# Side-chain replacements in a minibinder against the RNA-binding protein YlmH

Target sequence, YlmH from Bacillales: MSVYQHFRVEERPFIDTVLDWKEGVLTRYQPKCSDFLDPRQQDIIRHLLPNHDDVQLIFNGGYEQAERKRAILLPPYFSLGENDFNIVLFEIHYPKKFAQLSHPELLGALTGLGLVRDKFGDLLFHHDRVQFLAAKEIADFVQMNLTSVGRVKVSCDMIALSELVHTAEEWEESDGTVSSLRLDAVLSEIYRLPRSKAAAYIENGAVKVNWKRIEKPAYDLLAGDHLSLRGHGRSKVNGIYGTTKKGKQRIKYSHLK

Starting binder sequence: MKEYNGEEFDDLYDLLDYYGLHDATFEFMYESPAVATFAFEKDGRLLNIFYNTDTKKWWVEEV

Folding the sequences together gives this model.
């Protein structure tokens, strides 16, 4: 049975990378710390490194509700005491009375430094405060070179992770179970709708997945997918965490209130 | 007249200039593999600005 059987074809390069990490951890007896992974990549690694595996798997994104997280793969009998996830928090300083910063401007500025997106964790906007998480190995480079965001001159300081701010009240995380990862089944769970009514909304064009209209109730969802239902708000699939004894899929999701 | 047809731009500000979208206030940000999505409303129309973090291209589509 192929290791790829339950994954999308475009995901095979990442699967191969994880398998190489696992082999490297076992052969060199050295921990591997990944770049920041999106929720789908986190779900893929969990399936490839189950709890009975020789390699231990731990995630951290800098705060409890982090969406993007680094993974550490540990060899057998290795302890976490020396394994820092190497995550730093930056706060951006800018003239708040005369300028505003937006998420697309910040993302463009960070990727414009010649660094890949995966060197950065979540980008956090809370009132007029702007923060982002980054890999420690690029921290000095970012602090020296991030001098503008869009047309706004900025500077950034590395601050304690305890000073992180985010709008946790806008997203309510929940655990649930679904019969399948079909769009209709997941909408039924998230929005507490009869499944036939969820299917009708989908077929009538009231549903978007990742801001794309999807009219197929059988559309398969993955960790990291963002959902919107007209008149009911936005939600996201945070992760898929195994199967119940009755064969249902365990999911963690967030709903925007 | 310019339509939201998915034409790609190398620079966010070129996109904003082309479509007259400088007053956008983004309501939600989402990232999928390689593509970030910034949702907003203009004149009662729902719009998404997309950014591919691998290719560094920006585009906009109407919802």
């Amino acid at each position: 049975m192929s290791v790829y059987q339950h994954f999308r074809v475009e995901e095979r390069p990442f699967i191969d990378t994880v398998l190489d990490w696992k082999e490297g951890v076992l052969t060199r007896y050295q921990p591997k710390c990944s770049d920041f992974l999106d929720p789908r990549q986190q779900d893929i690694i969990r399936h490839l490194l189950p709890n009975h595996d020789d390699v231990q798997l731990i995630f951290n994104g800098g705060y409890e509700q982090a969406e993007r997280k680094r993974a550490i793969l540990l060899p057998p009998y290795f302890s976490l005491g020396e394994n820092d996830f190497n995550i730093v928090l930056f706060e951006i300083h800018y003239p708040k009375k005369f300028a505003q910063l937006s998420h697309p401007e910040l993302l463009g500025a960070l990727t414009g430094l010649g660094l890949v997106r995966d060197k950065f964790g979540d980008l956090l906007f809370h009132h007029d405060r702007v923060q982002f998480l980054a890999a420690k190995e690029i921290a000095d480079f970012v602090q020296m070179n991030l001098t503008s965001v869009g047309r706004v001159k900025v500077s950034c300081d590395m601050i304690a992770l305890s000073e992180l701010v985010h709008t946790a009240e806008e997203w309510e995380e929940s655990d649930g179970t679904v019969s399948s990862l079909r769009l209709d089944a997941v909408l039924s769970e998230i929005y507490r709708l009869p499944r036939s009514k969820a299917a009708a909304y989908i077929e009538n064009g009231a549903v978007k997945v990742n801001w794309k209209r999807i009219e197929k109730p059988a559309y398969d969802l993955l960790a990291g997918d963002h959902l919107s239902l007209r008149g009911h708000g936005r939600s996201k699939v945070n992760g898929i965490y195994g199967t119940t004894k009755k064969g249902k899929q365990r999911i963690k999701y967030s709903h925007l209130k | 007249m310019k339509e939201y047809n998915g034409e790609e731009f190398d620079d966010l500000y070129d996109l904003l200039d082309y479509y007259g979208l400088h007053d956008a206030t983004f309501e939600f940000m989402y990232e999928s593999p390689a593509v970030a999505t910034f949702a907003f409303e203009k004149d009662g129309r729902l719009l998404n600005i997309f950014y591919n973090t691998d290719t560094k291209k920006w585009w906009v589509e109407e919802v």

The site centres on a helical stretch of the target comprising His103, Pro104, Glu105, Leu107, Gly108 and Thr111. Further target residues in and around it include Arg68, Arg117, Arg151, Lys208 and Trp211. The 63-residue binder meets this surface with its first helix, four strands and connecting loops.

All structures and binding changes described here are computational predictions, not laboratory measurements. Each variant is made from, and compared with, the incumbent, meaning the best design up to that point.

## The first and second strands

The T37M variant is predicted to be a weaker binder than the incumbent, here the starting design. Binder Thr37, on strand 2, has no persistent contact with the target, yet with methionine the complex cannot be modelled reliably. The contacts do not explain this, although losing a β-branched residue may destabilize the strand.

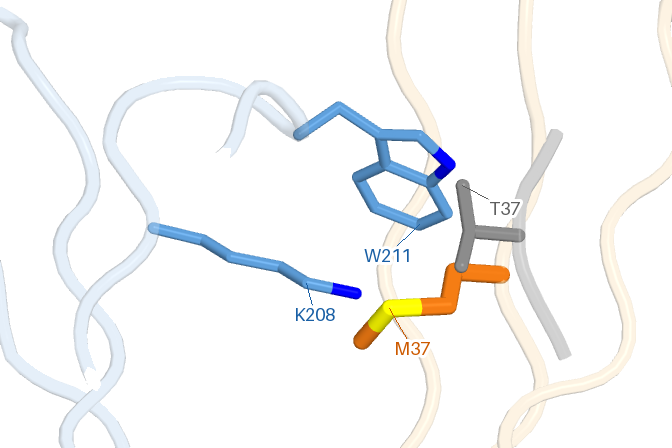
The T37M replacement, with the old side chain in gray, the new one in orange, and target Lys208 and Trp211 in blue. The close-ups each come from a single predicted structure, whose polar contacts are dashed; the text goes by what most predictions agree on, which may be fewer bonds.

With E27M and E31R together, modelled binding drops sharply. On binder strand 1, Glu27 has no stable target partner, whereas Glu31 forms salt bridges with target Arg68 and Arg117. The variant has no dependable placement on the target. Putting a positive charge beside these arginines is a likely cause, but neither replacement is tested alone.

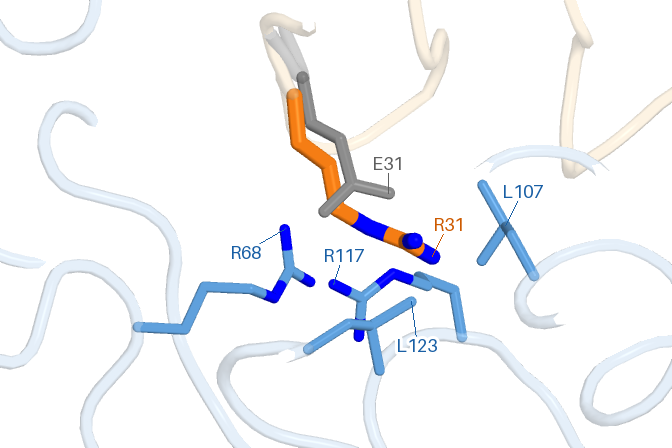
E31R, with the variant overlaid on the earlier design's pose, near target Arg68, Leu107, Arg117 and Leu123.

For F38L with A39T, the direction of predicted binding is steeply downward. On binder strand 2, Phe38 rests against target His103 and Pro104, while Ala39 makes no consistent contact. The variant's binding geometry is uncertain. Leucine may be a poor substitute for a flat aromatic face against these two rings, though the threonine could also contribute.

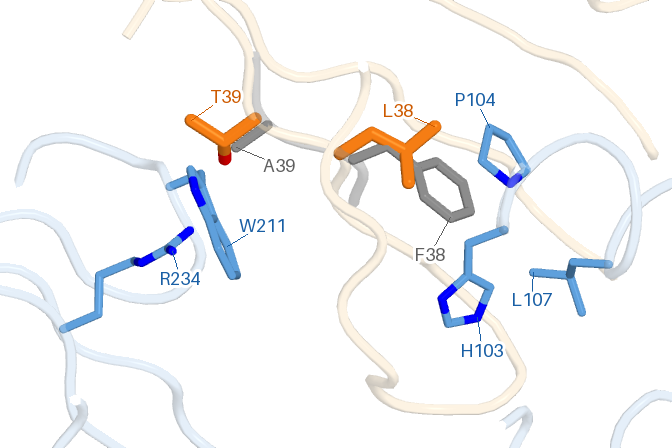
F38L and A39T, superimposed on the earlier design's pose, with target His103, Pro104, Leu107, Trp211 and Arg234.

## The sheet near target Lys208 and Trp211

N48L leaves predicted affinity neither appreciably raised nor lowered. Binder Asn48, on strand 3, lacks a steady contact, and leucine only grazes target Trp211, which binder Met29 now also meets. This added nonpolar contact appears to bring little, and the replacement is not kept.

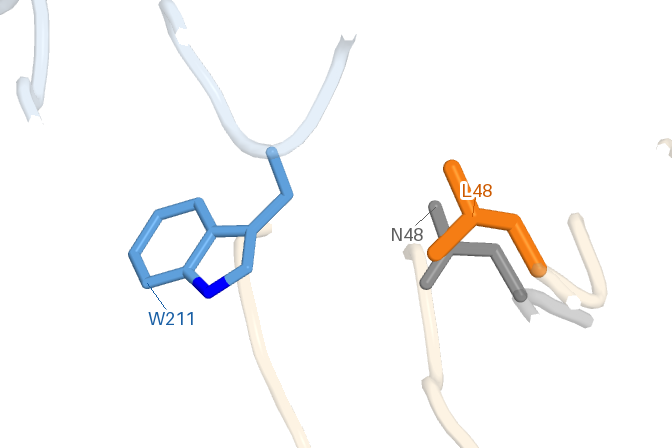
N48L beside target Trp211.

By the model's reckoning, the variant combining M29N and N48I is a weaker binder than the incumbent. Binder Met29, on strand 1, lies against target His103 in the starting design, and the variant cannot be placed with confidence. Since position 48 tolerates leucine, suspicion falls on the shorter, polar Asn29, but isoleucine differs in shape from leucine and cannot be excluded.

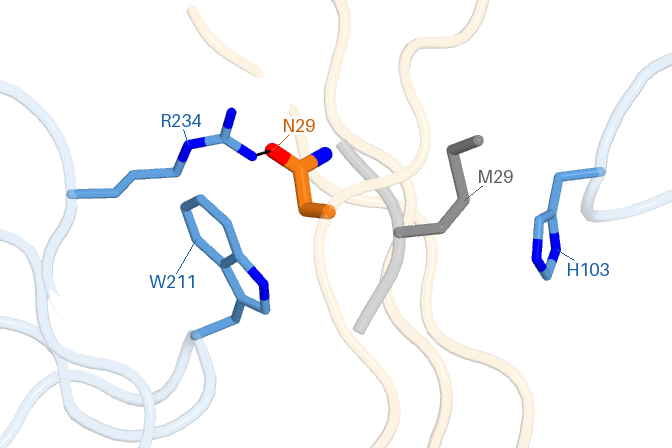
M29N with target His103, Trp211 and Arg234.

The L46E variant is predicted to bind more strongly than the incumbent. Binder Leu46, on strand 3, has no regular target contact, whereas glutamate forms a salt bridge with target Lys208. Charge complementarity plausibly accounts for the gain, and L46E is carried forward.

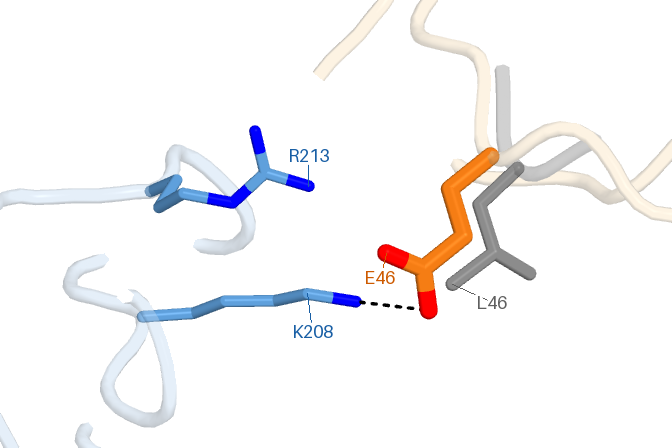
L46E with target Lys208 and Arg213.

With A39S, binding drops in the model. In the new incumbent, binder Ala39 sits against target Trp211, and serine does not maintain that contact. A small nonpolar methyl group probably suits the indole ring better than a side chain whose hydroxyl needs a hydrogen-bond partner.

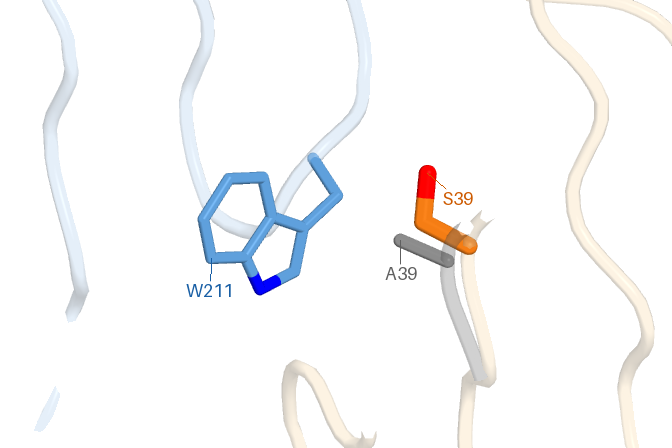
A39S beside target Trp211.

## The sheet opposite target Pro104

For F38I, the predicted change in binding is downward, and large. Binder Phe38 covers target His103 and Pro104, but with isoleucine no reliable complex emerges. This single replacement suggests that hydrophobicity alone is insufficient here and that the ring's size and shape matter, consistent with the earlier variant containing F38L.

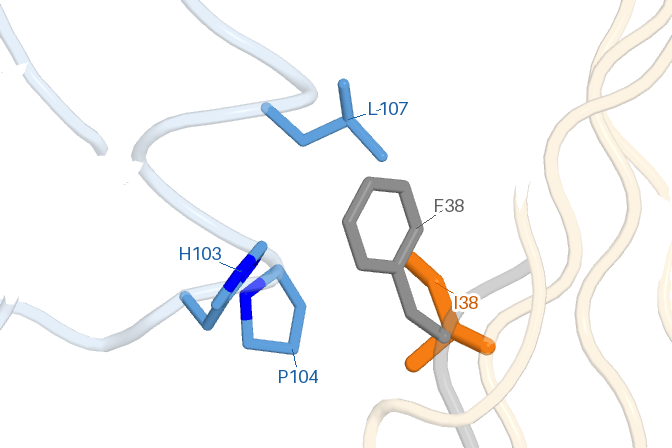
F38I with target His103, Pro104 and Leu107.

Consider I49L: relative to the incumbent, predicted affinity is greatly raised. Binder Ile49, on strand 3, has no sustained target contact, whereas leucine reaches target Pro104. The binder also shifts, and its Glu46 gains a salt bridge with target Arg230. Moving the side-chain branch one carbon outward may allow a better fit to the proline, although the repositioning may matter too. I49L joins L46E in the incumbent.

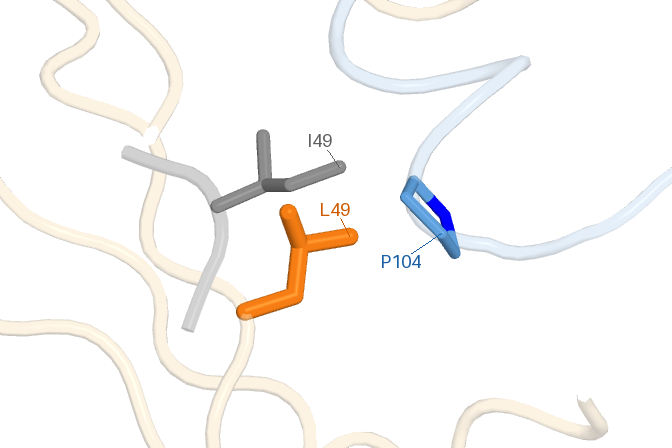
I49L beside target Pro104.

## The binder's C-terminus and first helix

By the model's reckoning, the V63R variant is about as good a binder as the incumbent. The binder's terminal Val63 leans on target Arg230, while arginine brings a like charge close to target Lys208. Binder Glu46 loses its bridge to target Arg230, and binder Met29 gains contact with target Trp211. These effects may be minor or may offset each other, and valine stays.

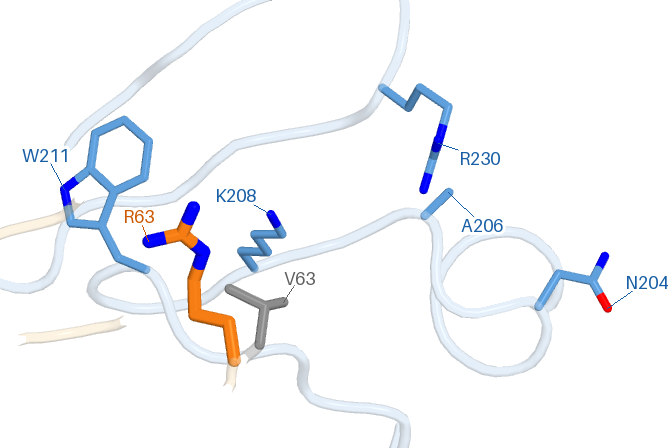
V63R among target Asn204, Ala206, Lys208, Trp211 and Arg230.

The D17L variant is predicted to be a weaker binder than the incumbent. Binder Asp17, on helix 1, just brushes target Arg151, and leucine holds no contact. The binder moves: its Glu46 trades target Arg230 for Lys208, its Met29 meets target Trp211, its Asn48 hydrogen-bonds to that tryptophan's backbone, and its Trp58 leaves target Gly108. Losing a negative charge near the arginine may contribute, but this cannot be separated from the rearrangement.

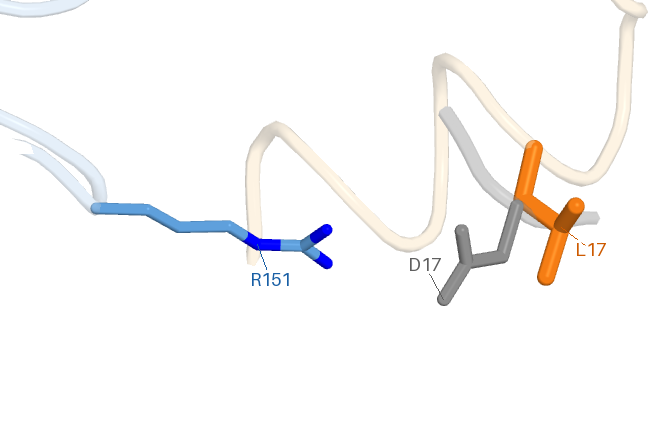
D17L beside target Arg151.

With L12F, modelled binding holds roughly steady. Leucine and phenylalanine at this helix 1 position both contact target Pro104 and Glu105, so the larger ring finds no new partner. The bridge from binder Glu46 to target Arg230 disappears without evident cost. Leucine is retained.

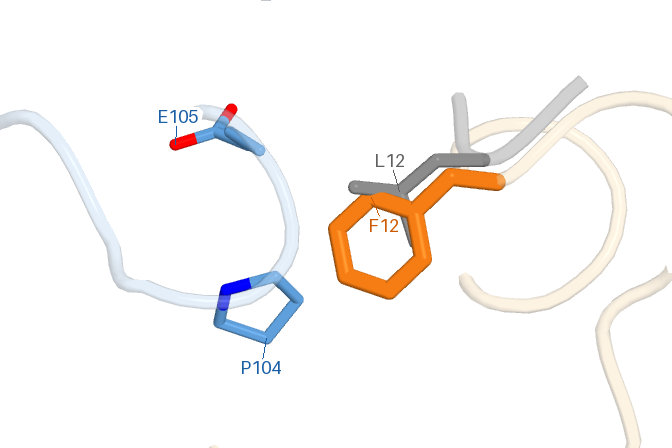
L12F with target Pro104 and Glu105.

## The sheet's aromatic residues and an adjoining loop

For Y30F with F38Y, predicted binding moves in no clear direction. Binder Tyr30, on strand 1, contacts target Lys208 and Trp211, and phenylalanine keeps only the tryptophan. Binder Tyr38 preserves the packing against target His103 and Pro104 and adds a hydrogen bond to the histidine. A loss and a gain may cancel, or both may be small. The incumbent stands.

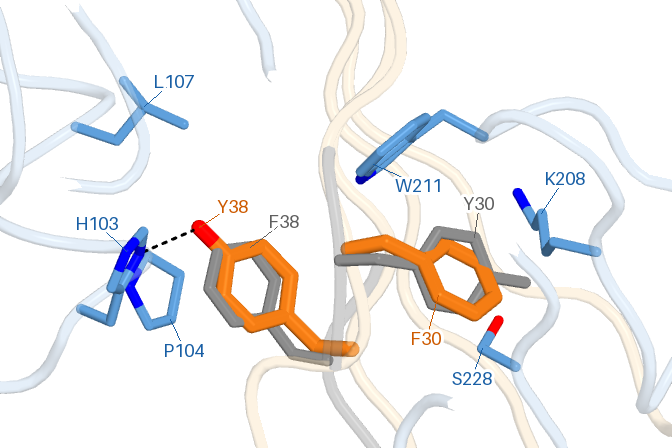
Y30F and F38Y with target His103, Pro104, Leu107, Lys208, Trp211 and Ser228.

Consider Y51F: expected affinity is essentially unchanged. Binder Tyr51, on strand 3, lies across target Leu107, Gly108 and Thr111 and hydrogen-bonds to the threonine. Phenylalanine keeps the packing without that bond, and binder Glu46 again loses its bridge to target Arg230. The hydroxyl thus appears dispensable, though the incumbent keeps tyrosine.

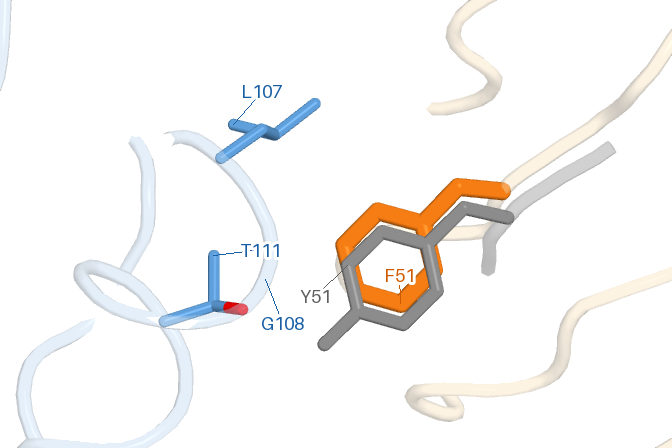
Y51F with target Leu107, Gly108 and Thr111.

In the model's estimate, the variant combining P33D and F38Y is a stronger binder than the incumbent. Binder loop residue 33 only skims target Asp38, whether as proline or aspartate. Binder Tyr38 again adds a hydrogen bond to target His103 while keeping the ring contacts. Binder Glu46 loses its bridge to target Arg230, and binder Trp58 its contact with target Gly108. The hydrogen bond may help, but it brings no net gain alongside Y30F, and an altered loop could also matter, so neither replacement can be credited alone. Both are carried forward.

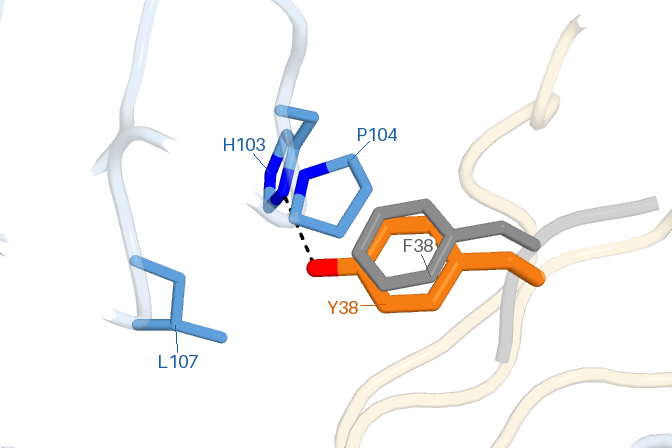
F38Y with target His103, Pro104 and Leu107.

## The whole interface

The best design of the series carries P33D, F38Y, L46E and I49L. It ranks far above the start in predicted binding, and its interface is modelled with confidence.

Final binder sequence: MKEYNGEEFDDLYDLLDYYGLHDATFEFMYESDAVATYAFEKDGRELNLFYNTDTKKWWVEEV

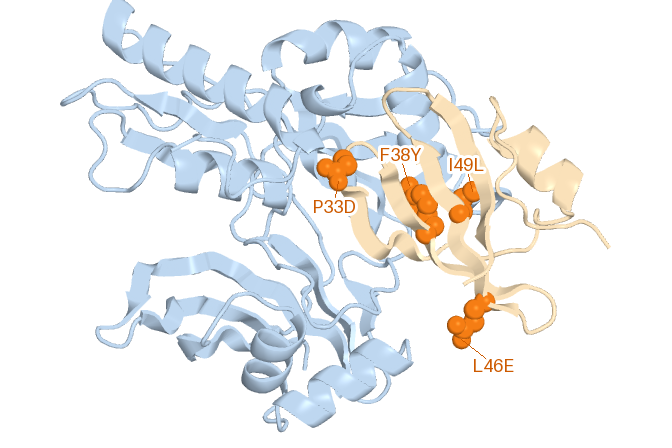
The final complex, with the target in pale blue, the binder in pale orange, and side chains that differ from the start as orange spheres.

The predictions favor a binder that fits closely around target His103 and Pro104, with an aromatic ring at binder position 38 and leucine rather than isoleucine at 49. Binder Leu12, Phe26 and Trp58 also surround the proline, and position 12 accepts phenylalanine. Tyrosine or phenylalanine at binder position 51 covers target Leu107, Gly108 and Thr111. Near target Trp211, the preferred design keeps methionine at binder position 29, an aromatic residue at 30 and alanine at 39. Binder Tyr13, Phe28, Thr53 and Lys56 add contacts, but their requirements are untested.

Toward the target's basic residues, the predictions favor acidic side chains: binder Glu31 facing Arg68 and Arg117, binder Asp17 near Arg151, and binder Glu46 near Lys208 and Arg230, although the last two acids have no steady contact in the final complex. They disfavor isoleucine at binder position 38, methionine at 37, serine at 39 and leucine at 17. On the less direct evidence of paired replacements, they also argue against arginine at 31, leucine at 38 and asparagine at 29.